# Designing a minibinder against a gammaproteobacterial transcriptional regulator

The target is a transcriptional regulator from Gammaproteobacteria, possibly a single domain of it.

Target sequence: MKLSAFLNQLPPGGRTDFAKHIGVAPAYLYQMVRGIRPISPKRALAICESSDWQVTPHELRPDIYPNPTDGLPAEKSGEAA

Starting binder sequence: DEISEEIMKKAREYVEENAEEFLKNFKEDGFEITEKTIKDTAMAYTEDFVDENQLDKSDKEQLKEIYKIFKKELKKLMKQLQ

Structure prediction before any mutation:
Amino acid sequence: MKLSAFLNQLPPGGRTDFAKHIGVAPAYLYQMVRGIRPISPKRALAICESSDWQVTPHELRPDIYPNPTDGLPAEKSGEAA
Amino acid sequence: DEISEEIMKKAREYVEENAEEFLKNFKEDGFEITEKTIKDTAMAYTEDFVDENQLDKSDKEQLKEIYKIFKKELKKLMKQLQ
């Protein structure tokens, strides 16, 4: 799932709560979503973990995670496959 | 120039509470602070603030004034970090 799609389905205030959970300001998260701000490998994994892996490392950094299941925990890799 | 003082006050409080964390995140990732960065950040803050306060997205004059507040405060904070 794309990060933007995941965030758009959250209730009002949910984007702000998600940003706080991953430790970034809401504006910083929004810039990453819009592609204005590169997503560091560390930040990408934090986003994925906080989304309960609905957003995958492949979706955020296909240059680092070329396969759809790359970077997922073993339990989630079975689901994505 | 006749934007609600209540909304203007809320906008200043919003950026004052959040901008320091943004700049911390920015420095942690090693990015350069530029005029483009300030503009993009201010726009993102405006969109978040409008959404959180359920403001009228079609009110272009209000959005412009909120954006100016965020841009001014972000410039001030980024100058302090340099």

All structures and binding effects here are computed predictions that only experiments could confirm.

## The first helix and the target's Tyr28

What does Phe22→Met + Asn25→Ala do to the starting binder? The mutant underperforms in silico and cannot be placed confidently on the target. In the binder's first helix, Phe22 lies against the target's Ala25, Ala27, Tyr28 and Gln31, while Asn25 hydrogen-bonds to the backbone of target Ala25. Giving up a flat ring or a hydrogen-bonding amide could each be costly. The starting design remains the incumbent, the best so far.

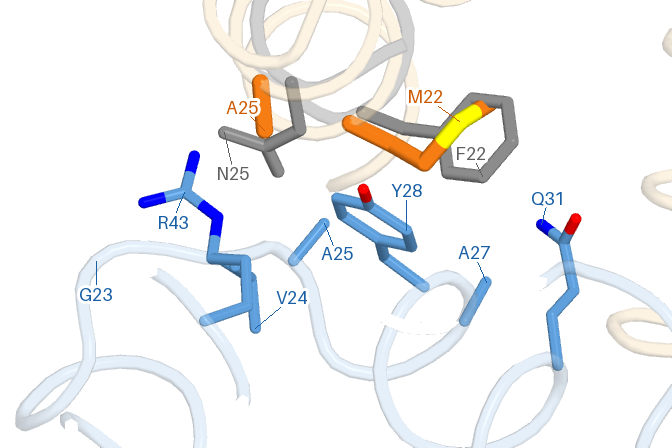
Phe22→Met + Asn25→Ala near target Val24, Ala25, Ala27, Tyr28 and Gln31, with old side chains in gray, new ones in orange and target residues in blue. These views use one predicted model apiece and draw its polar contacts as dashes; the discussion ignores those that don't recur across predictions.

How does Phe26→His + Glu28→Leu + Asp48→Glu fare? It is expected to hurt, and its binding mode is uncertain. The binder's Phe26 rests on target Tyr28 and Arg37, its Glu28 forms a salt bridge with target Arg43, and its Asp48, in the second helix, only grazes the target. Leucine cannot keep that salt bridge, though any of the mutations could contribute.

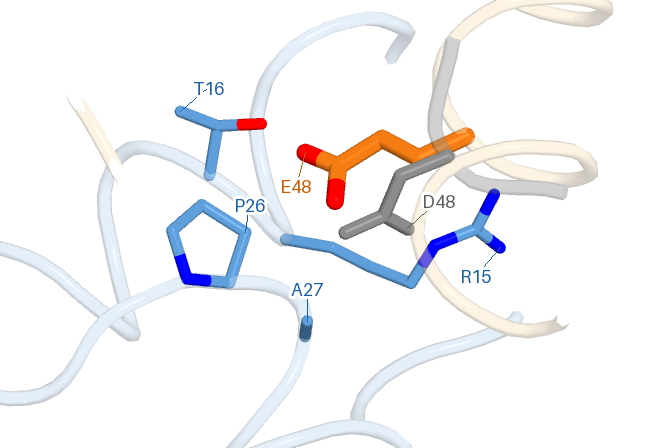
Asp48→Glu, laid onto the earlier pose, near target Arg15, Thr16, Pro26 and Ala27.

What about Glu21→Asp + Asp29→Ala? This pair underperforms in silico, with no reliable pose. The binder's Glu21 leans on target Val24 and Ala25, and aspartate has less reach. Binder Asp29 both hydrogen-bonds to target Tyr28 and pairs with target Arg43, jobs that alanine's methyl group cannot do.

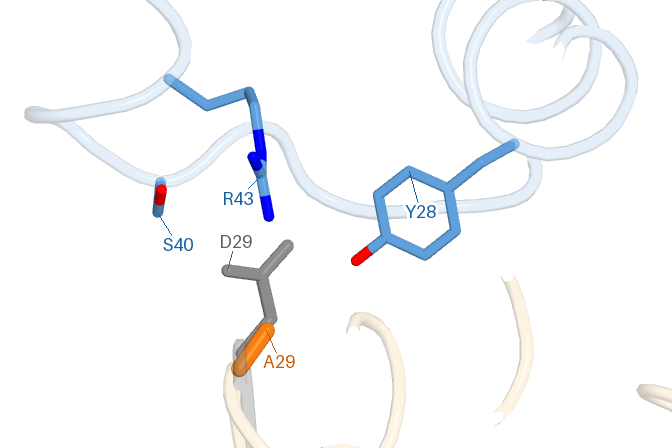
Asp29→Ala, laid onto the earlier pose, beside target Tyr28, Ser40 and Arg43.

## The second helix and the loop before it

What happens with Thr41→Gln + Glu47→Tyr + Glu52→Asp? The combination is expected to hurt, and the modelled complex becomes uncertain. All three original residues make hydrogen bonds from the binder's second helix: Thr41 to target Gln31, Glu47 to target Tyr30 and Glu52 to target Thr16. Such bonds depend on distance and angle, so changing the side chains' reach may disturb them.

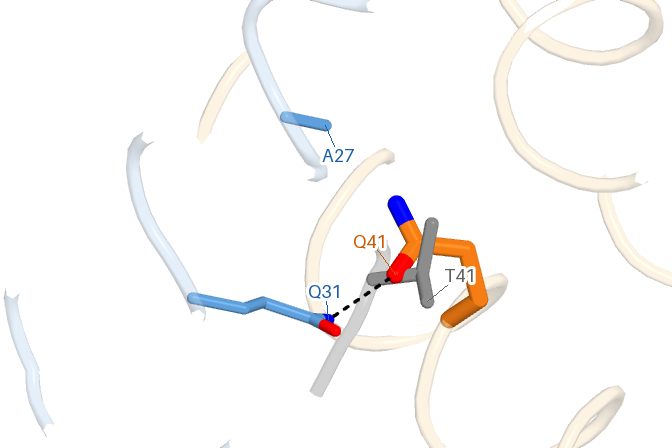
Thr41→Gln next to target Ala27 and Gln31.

Does Asp40→Tyr make a difference? The mutant roughly ties the incumbent in silico and is not kept. The binder's Asp40 touches target Ile36, a nonpolar neighbor that might suit a ring. However, the mutant's placement is too uncertain to tell whether tyrosine reaches it.

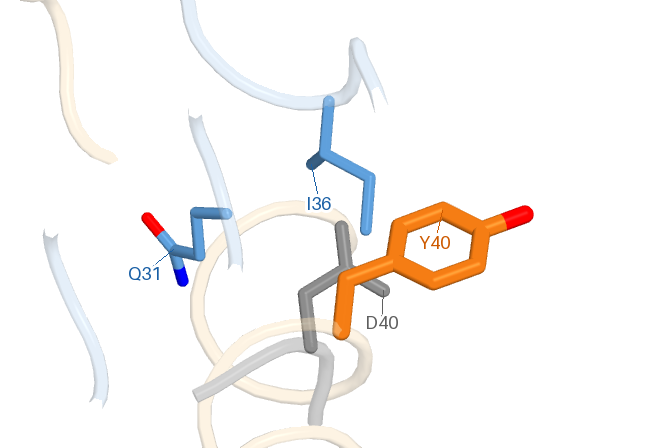
Asp40→Tyr near target Gln31 and Ile36.

And Asp51→Glu? It is expected neither to help nor to hurt, so the incumbent stays. The binder's Asp51 has a salt bridge with target Arg15, which the longer glutamate merely brushes. Binder Glu21 also loses touch with target Val24. The even outcome suggests that this salt bridge is not essential.

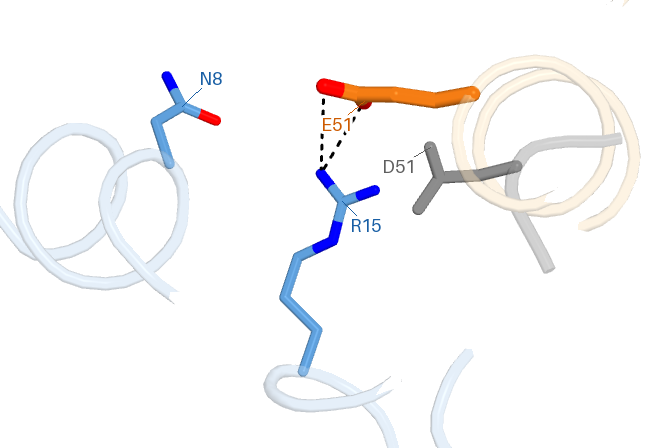
Asp51→Glu with target Asn8 and Arg15.

Where does Asn25→Met + Phe31→Tyr + Asp40→Gln lead? It underperforms in silico and yields no dependable pose. Methionine cannot reproduce the hydrogen bond from binder Asn25 to the target backbone. Tyrosine adds a hydroxyl to the loop residue that sits on target Arg37 and Pro38, and glutamine puts a longer polar group by target Ile36. Their effects cannot be separated.

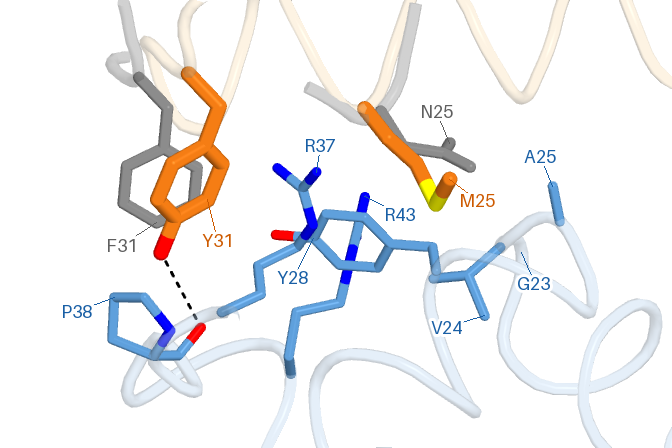
Asn25→Met + Phe31→Tyr near target Val24, Ala25, Tyr28, Arg37 and Pro38.

## Around the target's Ala25, Pro26 and Tyr28

How does Phe22→Trp compare with the incumbent? On its own, it is expected to hurt, and the binder's position becomes unclear. Tryptophan is still aromatic, but its double ring may be too large for the space that phenylalanine occupies among target Ala25, Ala27, Tyr28 and Gln31.

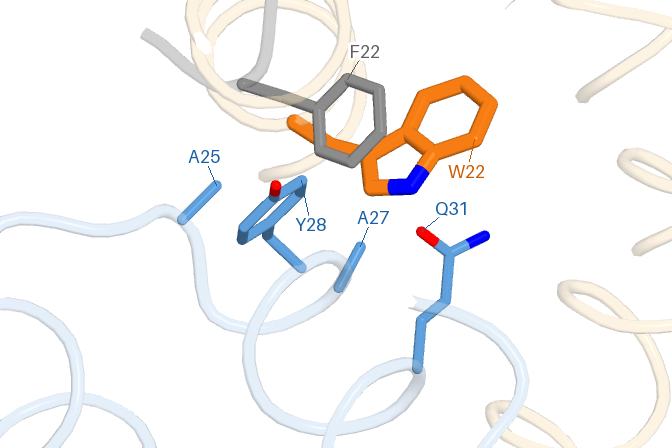
Phe22→Trp among target Ala25, Ala27, Tyr28 and Gln31.

What does Asp29→Glu do? The mutant underperforms in silico, without a trustworthy pose. Its charge is unchanged, which points to geometry. An extra methylene probably makes it harder for the binder's carboxylate to meet target Tyr28 and Arg43 together.

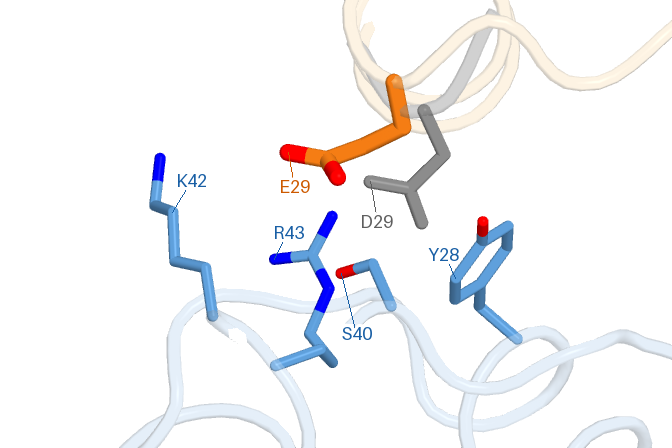
Asp29→Glu, laid onto the earlier pose, near target Tyr28, Ser40, Lys42 and Arg43.

What comes of Asn18→Thr? It outperforms the starting design in silico and becomes the incumbent. The binder's Asn18, in the first helix, skims target Ala25 and Pro26, and threonine skims only Ala25. Binder Ala44 also loses contact with target Ala27. These contacts do not explain the gain.

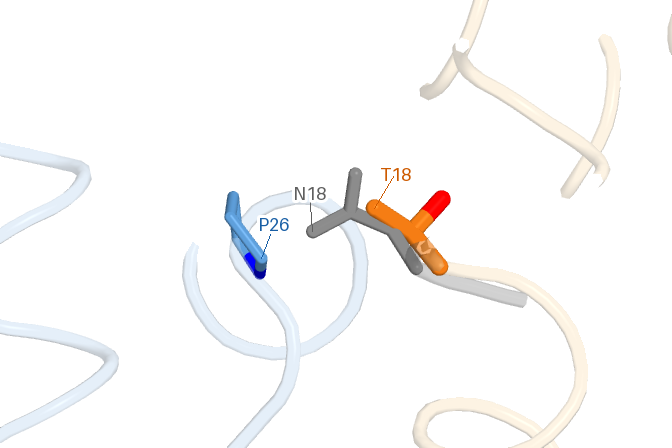
Asn18→Thr near target Pro26.

How about Lys24→Arg + Phe26→Leu + Asp48→Val? The set is expected to help, and all three mutations are carried forward. Binder position 24 has no consistent target contact with either side chain, and Leu26 keeps target Tyr28 while letting go of Arg37. Where Asp48 hardly reaches target Pro26, Val48 nestles against Pro26, Ala27 and Tyr30. Elsewhere, binder Ala44 regains target Ala27, Glu47 meets target Arg34, and Asp51 hydrogen-bonds to target Tyr30. Replacing a charge with a hydrophobic group on a nonpolar patch is a plausible explanation, though valine is not tested alone.

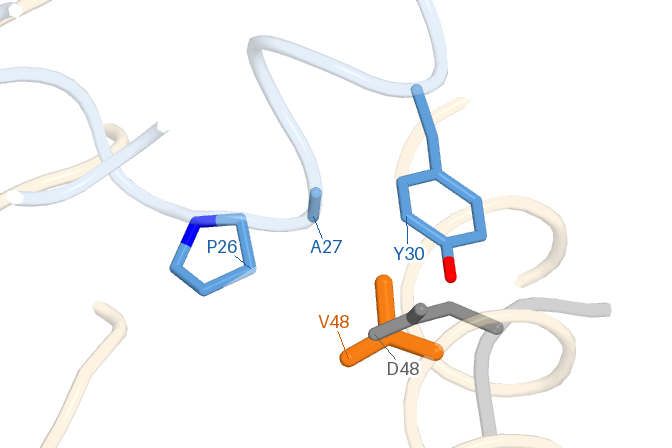
Asp48→Val with target Pro26, Ala27 and Tyr30.

## Around the target's Arg37 and Arg43

Does Phe31→Ile change anything? It comes out about level in silico and is set aside. In the binder's loop, isoleucine covers target Arg37 and Pro38 as phenylalanine does, so a ring seems unnecessary. Other contacts shift both ways: binder Gln54 picks up target Pro12, for example, while binder Glu47 leaves target Arg34.

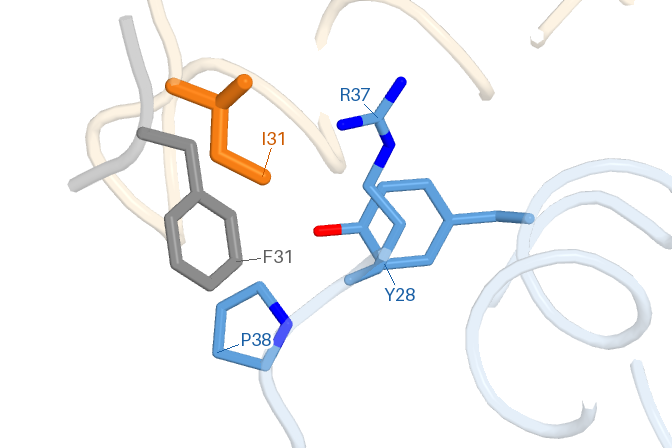
Phe31→Ile near target Tyr28, Arg37 and Pro38.

What is the effect of Asp29→Gly? This mutation is expected to hurt. The hydrogen bond to target Tyr28 and the salt bridge to target Arg43 both disappear, and glycine makes no lasting contact in their place. Binder Leu26 reaches target Arg37, apparently too little to compensate. Glycine may also loosen the binder's helix.

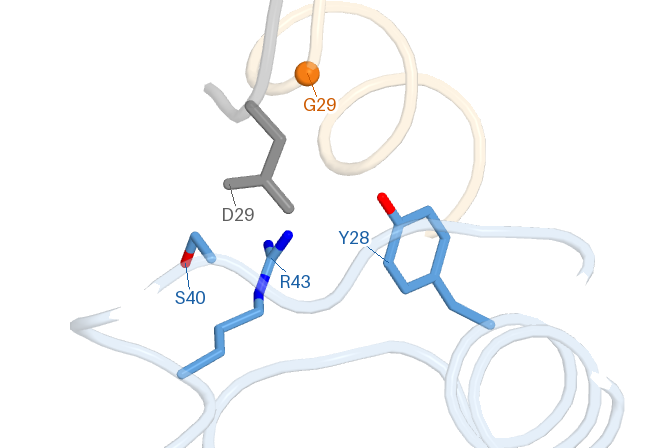
Asp29→Gly beside target Tyr28, Ser40 and Arg43.

How does Thr41→Asp + Tyr45→Phe + Asp51→Gln perform? It outperforms the incumbent in silico and takes its place. Binder Thr41 by now only grazes target Gln31, whereas Asp41 hydrogen-bonds to it and forms a salt bridge with target Arg37. Phe45 rests on target Ala27 as tyrosine does. Gln51 lies against target Arg15, giving up the salt bridge to it and the hydrogen bond to target Tyr30. Nearby, binder Leu26 gains target Arg37 and binder Phe31 loses it. The new charge pair may outweigh the lost one, but the credit belongs to the set.

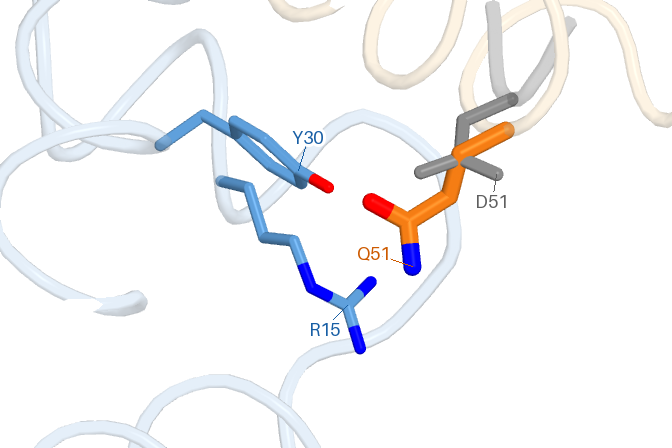
Asp51→Gln with target Arg15 and Tyr30.

## The target's Ala27 and Ile36

What follows from Glu21→Thr + Phe22→Lys + Phe45→Asp? The mutant underperforms in silico by a wide margin. Binder Thr21 touches target Val24 and Ala25, but Lys22 keeps only Ala25, abandoning target Ala27, Tyr28 and Gln31. Binder Asp45 scarcely reaches Ala27, and binder Thr37 loses its hydrogen bond to target Arg37. Both phenylalanines normally cover the methyl group of target Ala27, so replacing them with charges probably strips away central hydrophobic packing.

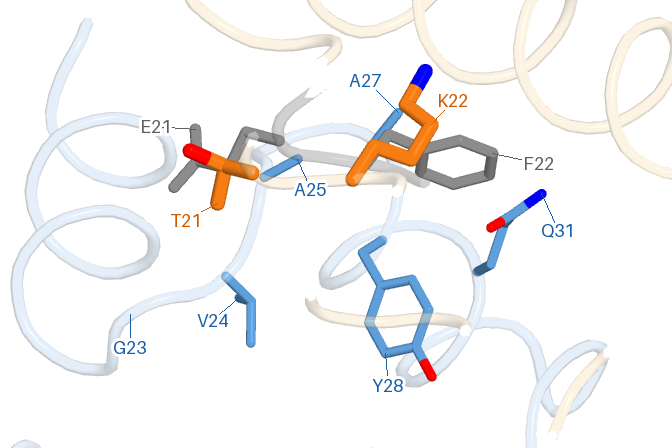
Phe22→Lys + Glu21→Thr near target Val24, Ala25, Ala27, Tyr28 and Gln31.

What does Phe31→Ile + Asp40→Val bring? The pair is expected to help and joins the incumbent. Binder Ile31 keeps the contact with target Pro38, while Val40 settles against target Ile36, which aspartate now only brushes. A couple of hydrogen bonds from the binder's backbone to target Arg37 and Arg43 are lost. Since Phe31→Ile alone is neutral in an earlier design, valine's hydrophobic fit is a tempting explanation, but the background differs and the mutations may cooperate.

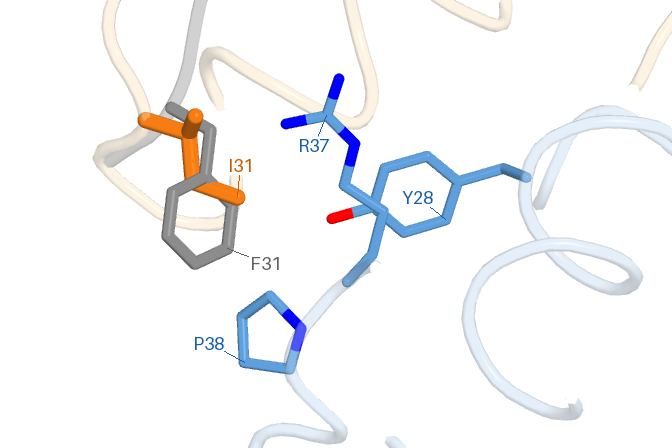
Phe31→Ile alongside target Tyr28, Arg37 and Pro38.

## The binder's ends and first helix

Does Asp1→Ser matter? It outperforms the incumbent in silico and is kept. Neither residue at the binder's N-terminus has a stable contact with the target, so the interface offers no explanation.

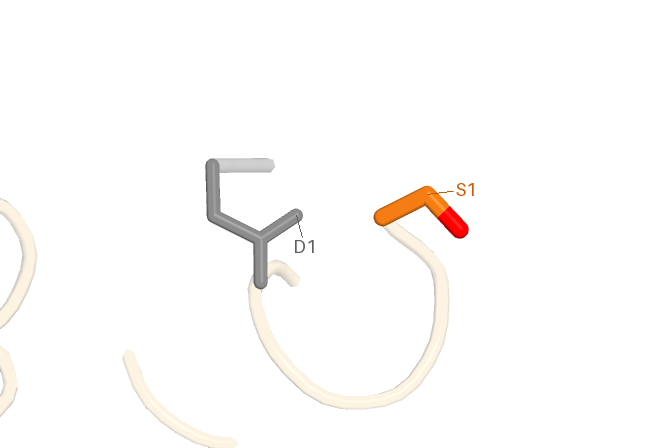
Asp1→Ser, with the old binder laid onto the new pose and no target residue close enough to draw.

How does Glu21→Thr + Leu81→Gln turn out? These mutations are expected to hurt. Binder Thr21 touches target Val24 and Ala25 just as glutamate does, and position 81, in the binder's third helix, stays off the interface. Binder Phe22 gains target Ala25, but binder Thr37 loses its hydrogen bond to target Arg37 and Asp29 packs less closely with target Arg43. The cause is unclear and may be indirect.

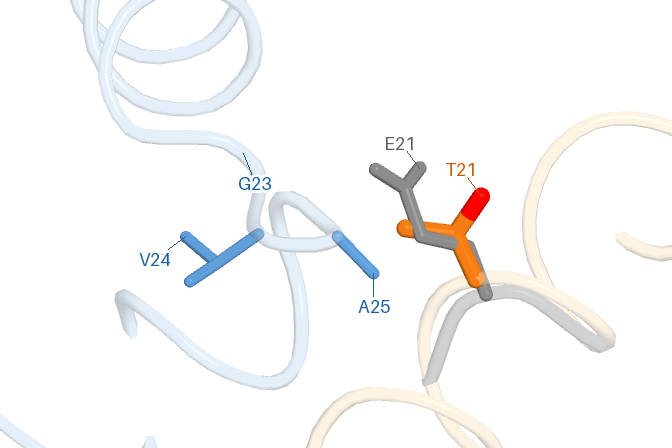
Glu21→Thr near target Gly23, Val24 and Ala25.

What about Phe22→His + Asn25→Val + Asp29→Glu? The mutant underperforms heavily in silico. Binder His22 contacts target Ala25, Ala27 and Tyr28 but not Gln31. Val25 still touches target Val24 and Tyr28, yet cannot make asparagine's hydrogen bonds to the backbone of target Gly23 and Ala25. Glu29 hydrogen-bonds to target Ser40 instead of engaging Tyr28 and Arg43, consistent with its poor showing alone. Binder Ile31 and Val40 also slip off target Pro38 and Ile36, suggesting that the disturbance spreads.

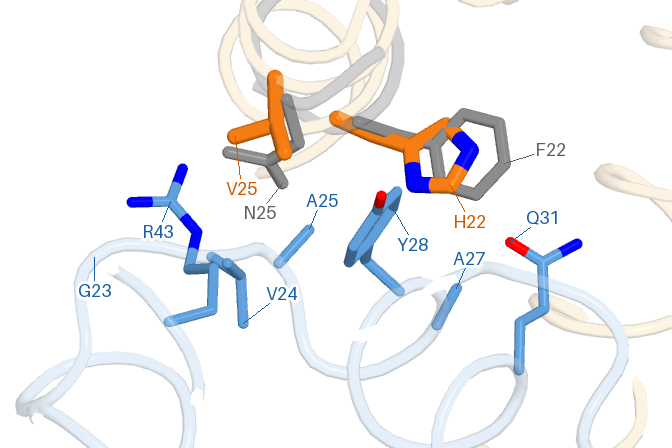
Asn25→Val + Phe22→His near target Gly23, Val24, Ala25, Ala27, Tyr28 and Gln31.

## What this target wants

The best design overall is the incumbent left after Asp1→Ser. It far outperforms the start in silico, and its interface is predicted with confidence. It carries Asp1→Ser + Asn18→Thr + Lys24→Arg + Phe26→Leu + Phe31→Ile + Asp40→Val + Thr41→Asp + Tyr45→Phe + Asp48→Val + Asp51→Gln.

Final binder sequence: SEISEEIMKKAREYVEETAEEFLRNLKEDGIEITEKTIKVDAMAFTEVFVQENQLDKSDKEQLKEIYKIFKKELKKLMKQLQ

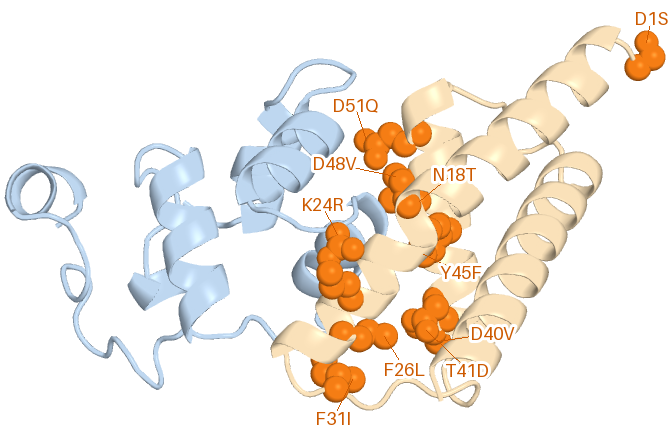
The whole final complex, with the target in pale blue, the binder in pale orange and side chains that differ from the start as orange spheres.

In the binder's first helix, the predictions favor phenylalanine at 22, against target Ala27, Tyr28 and Gln31, and aspartate at 29, linking target Tyr28 and Arg43. Single mutations support both choices. They also favor keeping Asn25 for its bonds to the target backbone and Glu28 for its salt bridge to target Arg43, although these are only changed in combinations.

Around that core, the predictions favor hydrophobic binder residues: Leu26 on target Tyr28 and Arg37, Ile31 on target Pro38, Val40 on target Ile36, Phe45 on target Ala27, and Val48 on target Pro26 and Tyr30. The preferred design also has a short acid at binder position 41 to meet target Gln31 and Arg37. Binder Gln51 and Glu52 hydrogen-bond to target Arg15 and Thr16, and position 51 appears not to need a charge. Most of this evidence comes from grouped mutations.

The predictions argue against a bulkier ring at binder position 22, against lengthening or removing the acid at 29, and, less directly, against losing the amide at 25 or placing charges over the target's Ala27.